The target is the terminase small subunit: MPMLDGLEDAGRIVGRQEQATQKLIKGFMEGREPNAIAAFICESMISLAQNIDAQNAKGREISRNMTSLLGYVQQLQSIYEDSPDDGDDELAELVKDSKA

The starting binder is an antibody Fv, with its heavy (H:) and light (L:) chains each numbered sequentially: VH: QVQLQESGPGLVKPSETLSLTCTVSGFSVRFFDWHWVRQAPGKGLEWLGVIDWLGKTDYNTPFTSRLTISVDTSKNQFSLKLSSVTAADTAVYYCARRMKFYFAHWGQGTLVTVSS VL: EIVLTQSPDFQSVTPKEKVTITCRASQSVGKRLHWYQQKPDQSPKLLIKHAKLLQSGIPSRFSGSGSGTDFTLTINSLEAEDAATYYCQQNNDKPVTFGQGTKLEIK

Computed backbone of the complex, before any changes:
């Protein structure tokens, strides 16, 4: 199983919510400029995802933590609302050319 | 702001292993793909390879038997090892973050000289 | 492997002149061709992305054009600080490759 060094050092299995959250962050941030607020939000999202997995394993309610996680996703999107993915730069240039 | 800084020995003997570390600050190493690029003196830039946040690597063909890239999330670092070095491996080594298609973030570079 | 061939290898230029550097790809890379500036003892600095999009913080005297196999970097009014080596780079096909570089010096 491929693992990040931190996960290997902890000897724990990465839960489903954490895996999904890591994939979301990777896909979202890959074409965007990082900043300190985005860094804080992404780390908070991972911490929440880990907690959700732990509570799920205990059969506990997760709805409050899930709501918080979705809130951080929305905040991350809001930070980059006017800063589209770099792949979108190619599309934006095509649109500009067609309107000329 | 993401910052990258290379570190490691500047002199390596032939046949030994070149080992470098890139320290990342301003964002977690776990969320991006990380690259190594080198530049022999007076020559152009040569891409060496990449490691993703899951530890999956892809190496440029000439280096597949000698190159190992690894990541250490607890130290926020990723590393390069190049085995069986010769004078042809003398170069400035850069770590870089690729922004989907291009390299917007580079380290300062570190010269590694292979000499007996 | 996509080979990028730059022209010229070297050019001695006068301040205020227009400078043109070309990059030819051995096969089409679409618009996935990017330009870097490298000054002595410094790391490369991104200038132009996606053939013609100026990177944030880069002076407007720099521009790029082209698609497919033929690309151009233009400096419309050269300044002394523009003395550097310039590289094109593609990431349409693996492996990532760079042009051999174009060195600009001030007369």
């Amino acid at each position: 199983m491929p693992m990040l060094d931190g996960l290997e050092d902890a000897g724990r299995i990465v839960g489903r919510q954490e895996q999904a959250t890591q994939k979301l962050i990777k896909g979202f941030m890959e074409g965007r400029e990082p900043n300190a607020i985005a860094a804080f939000i992404c780390e908070s999202m991972i911490s929440l995802a880990q907690n959700i997995d732990a509570q799920n394993a205990k059969g506990r309610e997760i709805s409050r933590n899930m709501t918080s996680l979705l809130g951080y996703v929305q905040q991350l999107q809001s930070i980059y609302e006017d800063s589209p993915d770099d792949g979108d730069d190619e599309l934006a240039e095509l649109v500009k050319d067609s309107k000329a | 702001q993401v910052q990258l800084q290379e570190s490691g020995p500047g002199l390596v003997k032939p046949s030994e292993t070149l080992s470098l570390t890139c320290t990342v600050s301003g964002f977690s190493v776990r969320f991006f793909d990380w690259h190594w690029v080198r530049q022999a003196p007076g020559k152009g830039l040569e891409w060496l390879g990449v490691i993703d946040w899951l530890g999956k690597t892809d190496y440029n063909t000439p280096f597949t038997s000698r190159l190992t890239i690894s990541v250490d999330t607890s130290k926020n670092q990723f590393s390069l090892k190049l085995s069986s070095v010769t004078a042809a491996d003398t170069a400035v080594y850069y770590c870089a973050r690729r922004m989907k298609f291009y390299f917007a973030h580079w380290g300062q570079g570190t010269l590694v000289t292979v000499s007996s | 492997e996509i080979v990028l061939t730059q022209s010229p290898d070297f050019q001695s230029v006068t301040p205020k002149e227009k400078v043109t550097i070309t990059c030819r790809a051995s096969q089409s890379v679409g618009k996935r061709l990017h330009w870097y500036q490298q000054k002595p003892d410094q790391s490369p600095k991104l200038l132009i992305k996606h053939a013609k999009l100026l990177q944030s913080g880069i002076p407007s005297r720099f521009s790029g054009s082209g698609s497919g196999t033929d690309f151009t970097l233009t400096i419309n009014s050269l300044e002394a600080e523009d003395a550097a080596t310039y590289y094109c780079q593609q990431n349409n096909d693996k492996p990532v490759t760079f042009g051999q570089g174009t060195k600009l010096e001030i007369k």

All structures and effects described here are model predictions, and none has been checked in the lab.

## Round 1: H:Phe27 and H:Trp53

Changing H:Phe27 to Gly and H:Trp53 to Tyr is predicted to be very harmful compared with the reference, the best design so far, which for now is the starting antibody.

In the reference, H:Phe27 of CDR-H1 lies against the target's Met29, Pro34, Ala38, Ala39 and Cys42 (target residues carry no prefix). H:Trp53 of CDR-H2 rests on Gln22, Lys23 and Lys26. The variant cannot be placed reliably on the target. Removing a ring from a hydrophobic patch looks more drastic than exchanging aromatics, but this round cannot separate the changes.

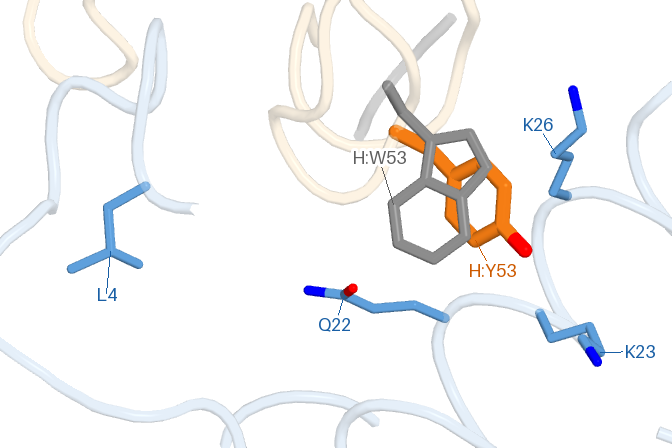
H:Trp53 to Tyr, with the old side chain in gray, the new one in orange, and target residues Leu4, Gln22, Lys23 and Lys26 in blue. Dashes in these pictures mark polar contacts in a single prediction; the description keeps to bonds found in a majority of the models.

## Round 2: H:Met99

H:Met99 to Tyr, in CDR-H3, is predicted to be strongly harmful.

The methionine lies along the target loop formed by Gly31, Arg32 and Glu33. With tyrosine, no convincing complex emerges. A flexible side chain may follow this loop in a way that a rigid ring cannot.

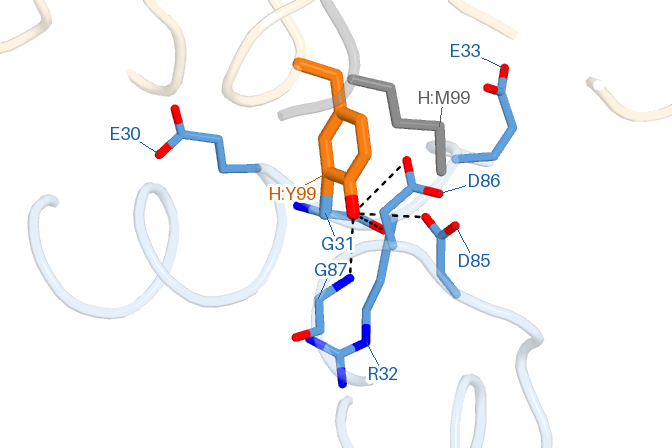
H:Met99 to Tyr, beside the target stretches Glu30–Glu33 and Asp85–Gly87.

## Round 3: H:Met99 and H:Phe101

This round pairs H:Met99 to His with H:Phe101 to Met, and the prediction is that the pair is very harmful.

The binding arrangement becomes uncertain. H:Phe101 only grazes Gly87 in the reference, so the likelier cause is the loss of methionine's fit against the Gly31 loop, although neither change is tested alone.

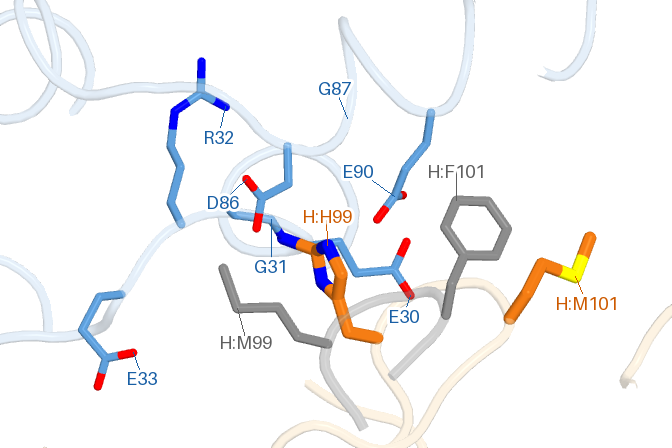
H:Met99 to His and H:Phe101 to Met, with target residues including Gly31, Arg32, Glu33 and Gly87.

## Round 4: H:Phe31 and H:Met99

Together, H:Phe31 to Leu and H:Met99 to Lys are predicted to be severely harmful.

H:Phe31 of CDR-H1 covers Ile25, Cys42 and Ile46, a nonpolar surface on the target's helices. Leucine offers less area for that job, while lysine brings a positive charge near Arg32. Either could matter, and there is no dependable structure to show which does.

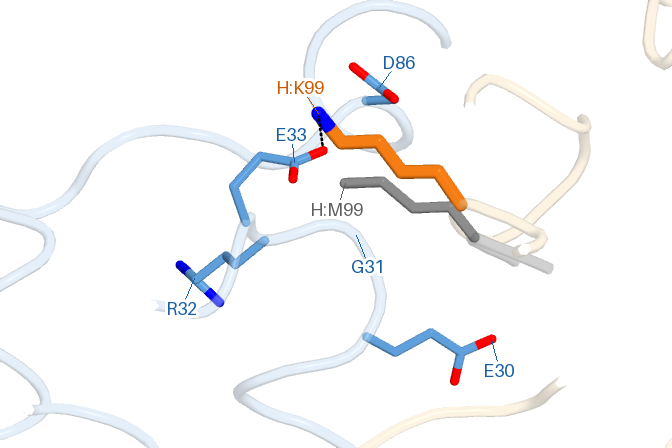
H:Met99 to Lys, near the target's Glu30, Gly31, Arg32, Glu33 and Asp86.

## Round 5: H:Phe101

H:Phe101 to His is predicted to be harmless but brings no gain, so the reference stays.

The faint contact with Gly87 disappears, and histidine finds no lasting partner. Elsewhere, H:Arg98 gains a salt bridge to Glu30 and H:Thr73 a hydrogen bond to Asp9. Against that, L:Arg32 and L:His50 let go of Glu90, and H:Arg30 approaches the similarly charged Arg12. The phenyl ring at this position appears dispensable.

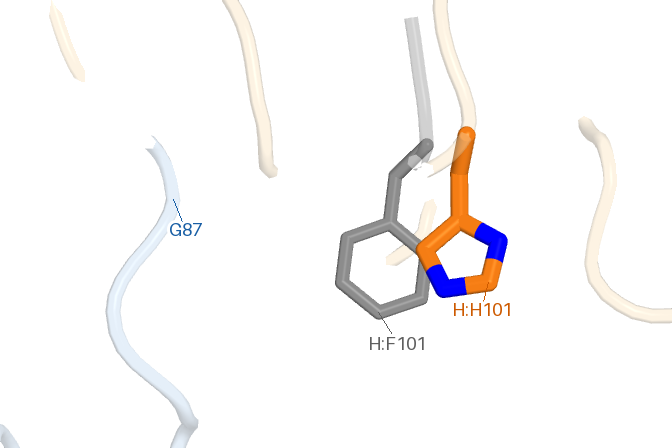
H:Phe101 to His, next to the target's Gly87.

## Round 6: H:Phe27

On its own, H:Phe27 to Gly is predicted to be very harmful.

Glycine has no side chain to fill the space among Met29, Pro34, Ala39 and Cys42, and the antibody no longer settles into a trustworthy position. This marks the ring as a likely hydrophobic anchor. Its loss is also enough to account for round 1, which leaves the effect of H:Trp53 to Tyr open.

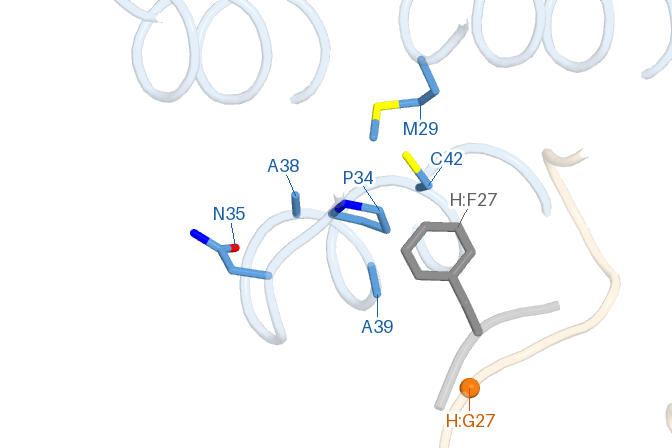
H:Phe27 to Gly, among target residues Met29, Pro34, Asn35, Ala38, Ala39 and Cys42.

## Round 7: H:Phe31 and H:Ala104

Combining H:Phe31 to Ser with H:Ala104 to His is predicted to be highly harmful.

Small, polar serine is a poor chemical match for Ile25, Cys42 and Ile46, which the phenylalanine covers. H:Ala104 has no stable target contact, but a larger residue there could disturb CDR-H3. The modelled complex is too uncertain to divide the blame.

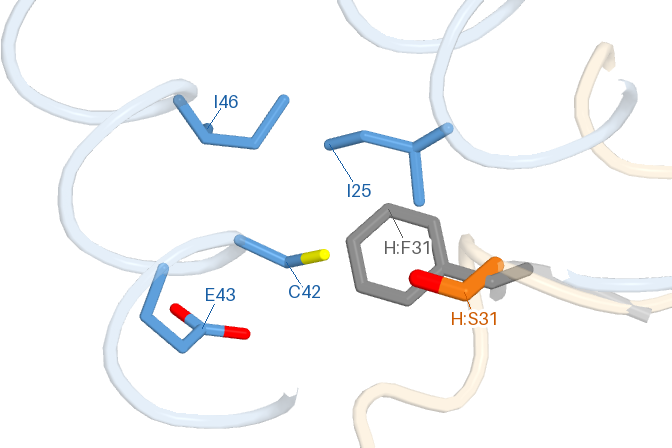
H:Phe31 to Ser, facing the target's Ile25, Cys42, Glu43 and Ile46.

## Round 8: L:Lys49 and L:His50

In the light chain, L:Lys49 to Arg and L:His50 to Asn are predicted to be roughly neutral, and they are not kept.

The framework lysine forms salt bridges with Asp86 and Asp89, whereas arginine holds only Asp86. In CDR-L2, the histidine rests against Glu90, which asparagine merely brushes. L:Lys52 loses Asp97, L:Leu53 loses Glu93, and H:Arg97 loses its hydrogen bond to the Arg32 backbone. Since all this costs so little, individual contacts with the target's acidic C-terminal stretch seem loosely constrained.

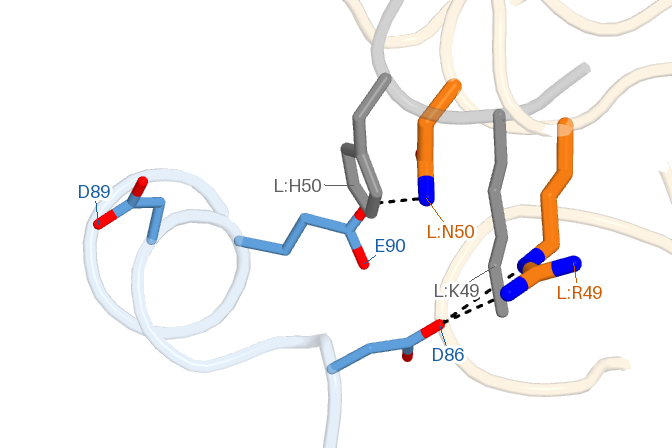
L:Lys49 to Arg and L:His50 to Asn, with the target's Asp86, Asp89 and Glu90.

## Round 9: H:Trp53 and H:Lys100

A strongly harmful effect is predicted for H:Trp53 to Leu with H:Lys100 to Met.

Leucine removes the flat ring lying over Gln22, Lys23 and Lys26. H:Lys100 of CDR-H3 sits against Glu30 and Gly31, shares a backbone hydrogen bond with Glu30, and forms a salt bridge with Asp85 that methionine cannot make. Either substitution could explain why the variant has no well-defined placement.

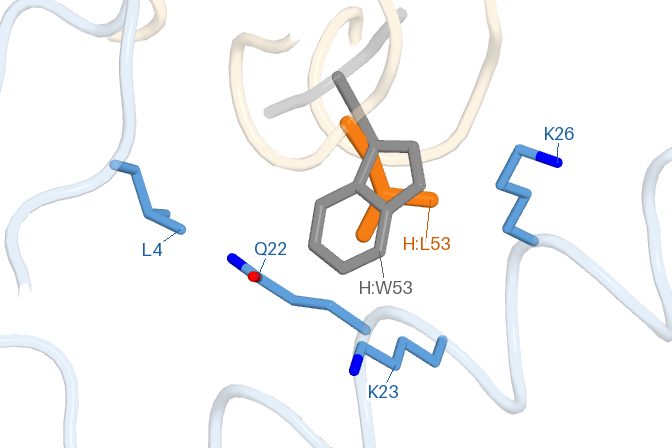
H:Trp53 to Leu, beside target residues Leu4, Gln22, Lys23 and Lys26.

## Round 10: H:Ser28

H:Ser28 to Ile, in CDR-H1, is predicted to be harmful.

Serine hardly reaches Glu43, while isoleucine presses against it. The antibody shifts, however, separating H:Phe27 from Cys42 and H:Trp53 from Lys23, and H:Tyr102 loses its packing against Asp86. A bulky nonpolar group beside a carboxylate seems to add one contact at the expense of better ones.

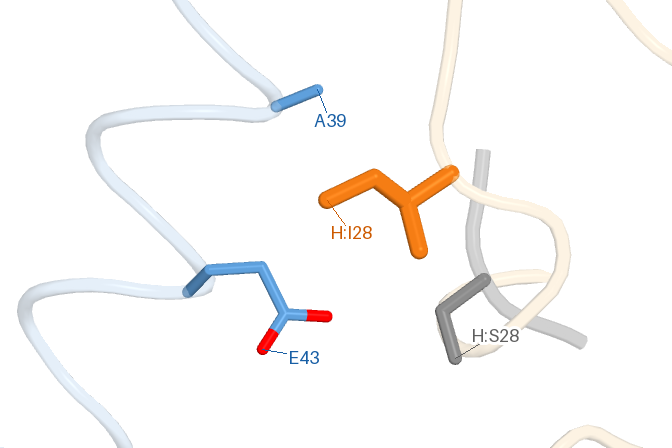
H:Ser28 to Ile, near the target's Ala39 and Glu43.

## Round 11: L:Lys94

L:Lys94 to Leu is predicted to be harmless, with no advantage over the reference.

Neither side chain at this CDR-L3 position holds on to the target. H:Thr73 gains a hydrogen bond to Asp9, while L:His50 parts from Glu90 and L:Lys52 from Asp97, with little net effect.

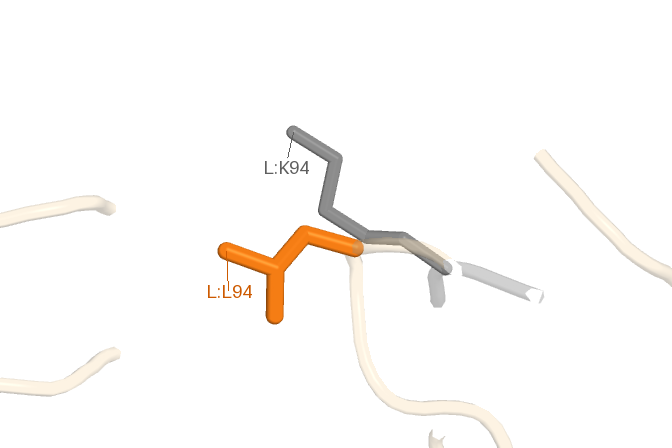
L:Lys94 to Leu, with no target residue near enough to show.

## Round 12: L:Arg32

The prediction for L:Arg32 to Pro is essentially neutral, and the reference stands.

This CDR-L1 arginine forms a salt bridge with Glu90, and proline offers no contact in its place. The bridge appears to contribute little, as is common for charge pairs that compete with water.

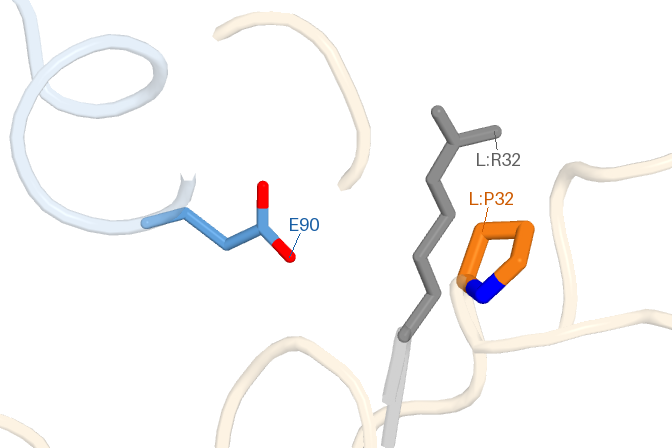
L:Arg32 to Pro, alongside the target's Glu90.

## Round 13: H:Trp53 and H:Arg98

H:Trp53 to Tyr together with H:Arg98 to Glu is predicted to be very helpful, and this design becomes the reference.

Tyrosine keeps a ring against Gln22 and Lys26, and its backbone forms a hydrogen bond to Gln22. In CDR-H3, H:Glu98 only skims Glu30, as the arginine did. The antibody repositions, bringing H:Phe32 onto Glu30. It gives up the salt bridges from H:Arg30 to Glu43 and from L:Arg32 to Glu90, along with the packing of H:Tyr102 against Asp86.

The smaller ring may allow better seating, or the charge reversal may alter CDR-H3. The contacts do not explain so large a gain, and neither change can take the credit alone.

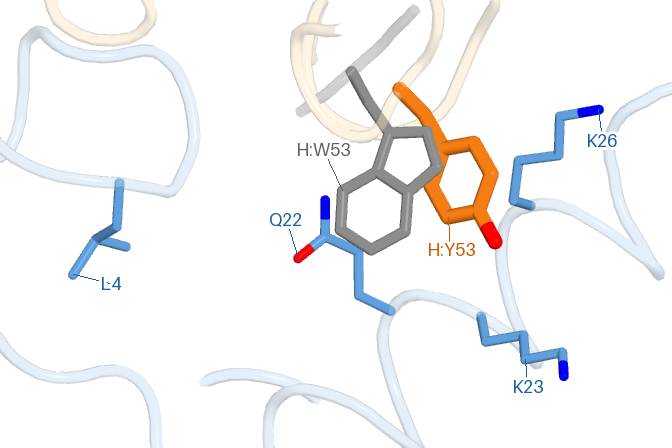
H:Trp53 to Tyr, with target residues Leu4, Gln22, Lys23 and Lys26.

## Round 14: H:Met99 and H:Lys100

Against the new reference, H:Met99 to Arg plus H:Lys100 to Arg is predicted to be harmful.

Locally, both arginines find partners. H:Arg99 forms a salt bridge with Asp86 and a hydrogen bond to the Glu30 backbone, though it loses methionine's contact with Arg32 and Glu33. H:Arg100 keeps the Asp85 bridge and reaches Gly87, Glu90 and Leu91.

Despite some further gains elsewhere, H:Asp33 loses its salt bridge to Lys26, and H:Arg97 loses its hydrogen bonds to the backbone of Met29 and Arg32. New links to the acidic stretch apparently fail to repay the disturbance around the Gly31 loop.

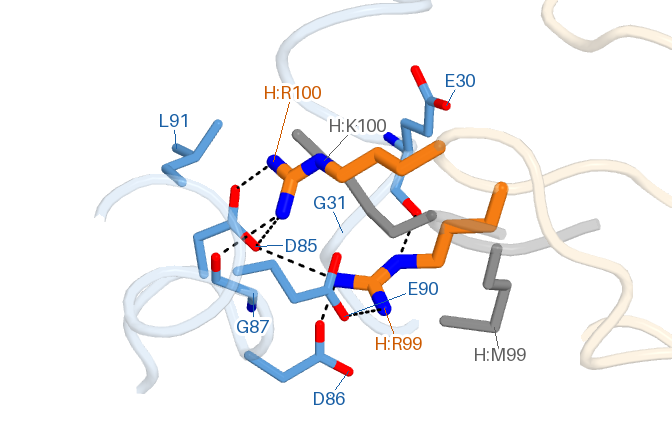
H:Met99 to Arg and H:Lys100 to Arg, with target residues including Glu30, Gly31, Asp85, Asp86 and Glu90.

## Round 15: L:Lys94

Made on the current reference, L:Lys94 to Leu is again predicted to be harmless, and it is not carried forward.

The position still has no lasting target contact. H:Tyr53 picks up Lys23 and L:Arg32 regains its bridge to Glu90 without a clear benefit, in keeping with round 12.

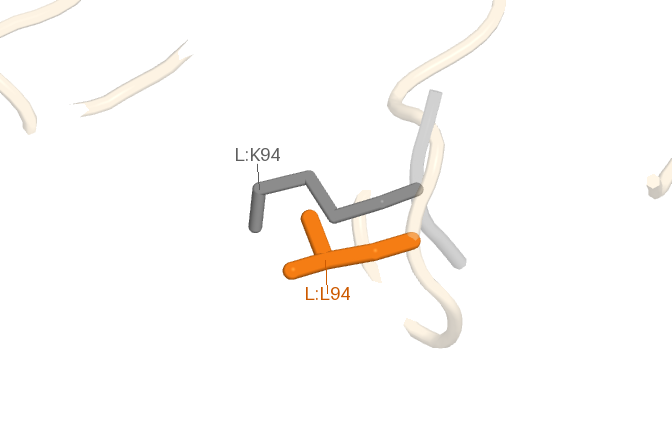
L:Lys94 to Leu, with the target too distant to appear.

## Round 16: H:Phe32

Changing H:Phe32 to Leu is predicted to be helpful, and the result becomes the reference.

Leucine stays against Met29 and Glu30 but no longer touches Pro34. Its CDR-H1 neighbours now engage Glu43: H:Ser28 through a hydrogen bond, H:Arg30 through a salt bridge and H:Phe31 through packing. H:Phe27 gives up Ala38. The smaller hydrophobic side chain plausibly lets the loop settle more closely against the helix carrying Glu43.

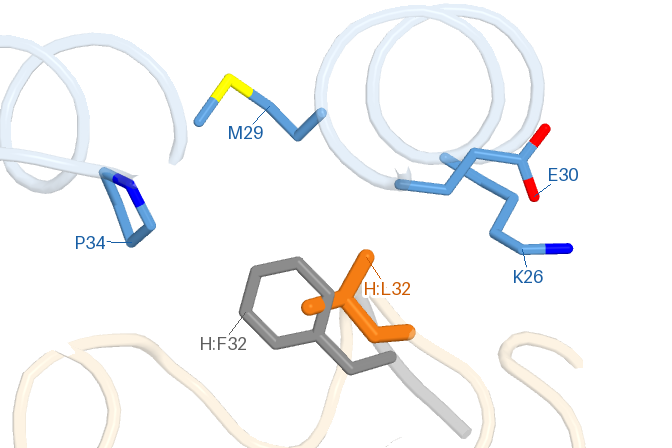
H:Phe32 to Leu, among the target's Lys26, Met29, Glu30 and Pro34.

## The resulting design

The best design overall comes from round 16. It carries H:Phe32 to Leu, H:Trp53 to Tyr and H:Arg98 to Glu, and is predicted to be far better than the start, with a confidently modelled interface.

Its sequence is: VH: QVQLQESGPGLVKPSETLSLTCTVSGFSVRFLDWHWVRQAPGKGLEWLGVIDYLGKTDYNTPFTSRLTISVDTSKNQFSLKLSSVTAADTAVYYCAREMKFYFAHWGQGTLVTVSS VL: EIVLTQSPDFQSVTPKEKVTITCRASQSVGKRLHWYQQKPDQSPKLLIKHAKLLQSGIPSRFSGSGSGTDFTLTINSLEAEDAATYYCQQNNDKPVTFGQGTKLEIK

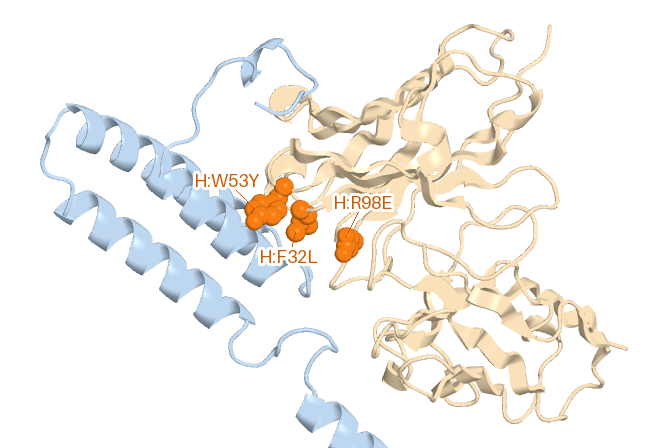
The whole final complex, with the target in pale blue, the binder in pale orange, and side chains that differ from the start as orange spheres.

## What this target wants

The predictions favor a heavy-chain grip on the target's helices and the loop from Gly31 to Pro34. H:Phe27 is the clearest anchor. H:Phe31 also looks worth keeping against Ile25, Cys42 and Ile46, although it is only ever changed alongside another residue. Nearby, leucine is preferred to phenylalanine at H:32, and small, polar serine to isoleucine at H:28. The favored combination also has tyrosine at H:53, over Gln22 and Lys26, together with glutamate at H:98.

In CDR-H3, the predictions favor flexible, uncharged H:Met99 along the target loop. The best design surrounds it with polar contacts: H:Arg97 to the target backbone and Glu33, H:Lys100 to Asp85, and, from CDR-H1, H:Asp33 to Lys26. The changes tried at the light-chain positions, and histidine at H:101, are tolerated without gain.

The predictions argue against stripping the rings from H:27 or H:31, putting a ring at H:99, crowding Glu43 from H:28, and adding salt bridges to the acidic stretch at the expense of the central contacts.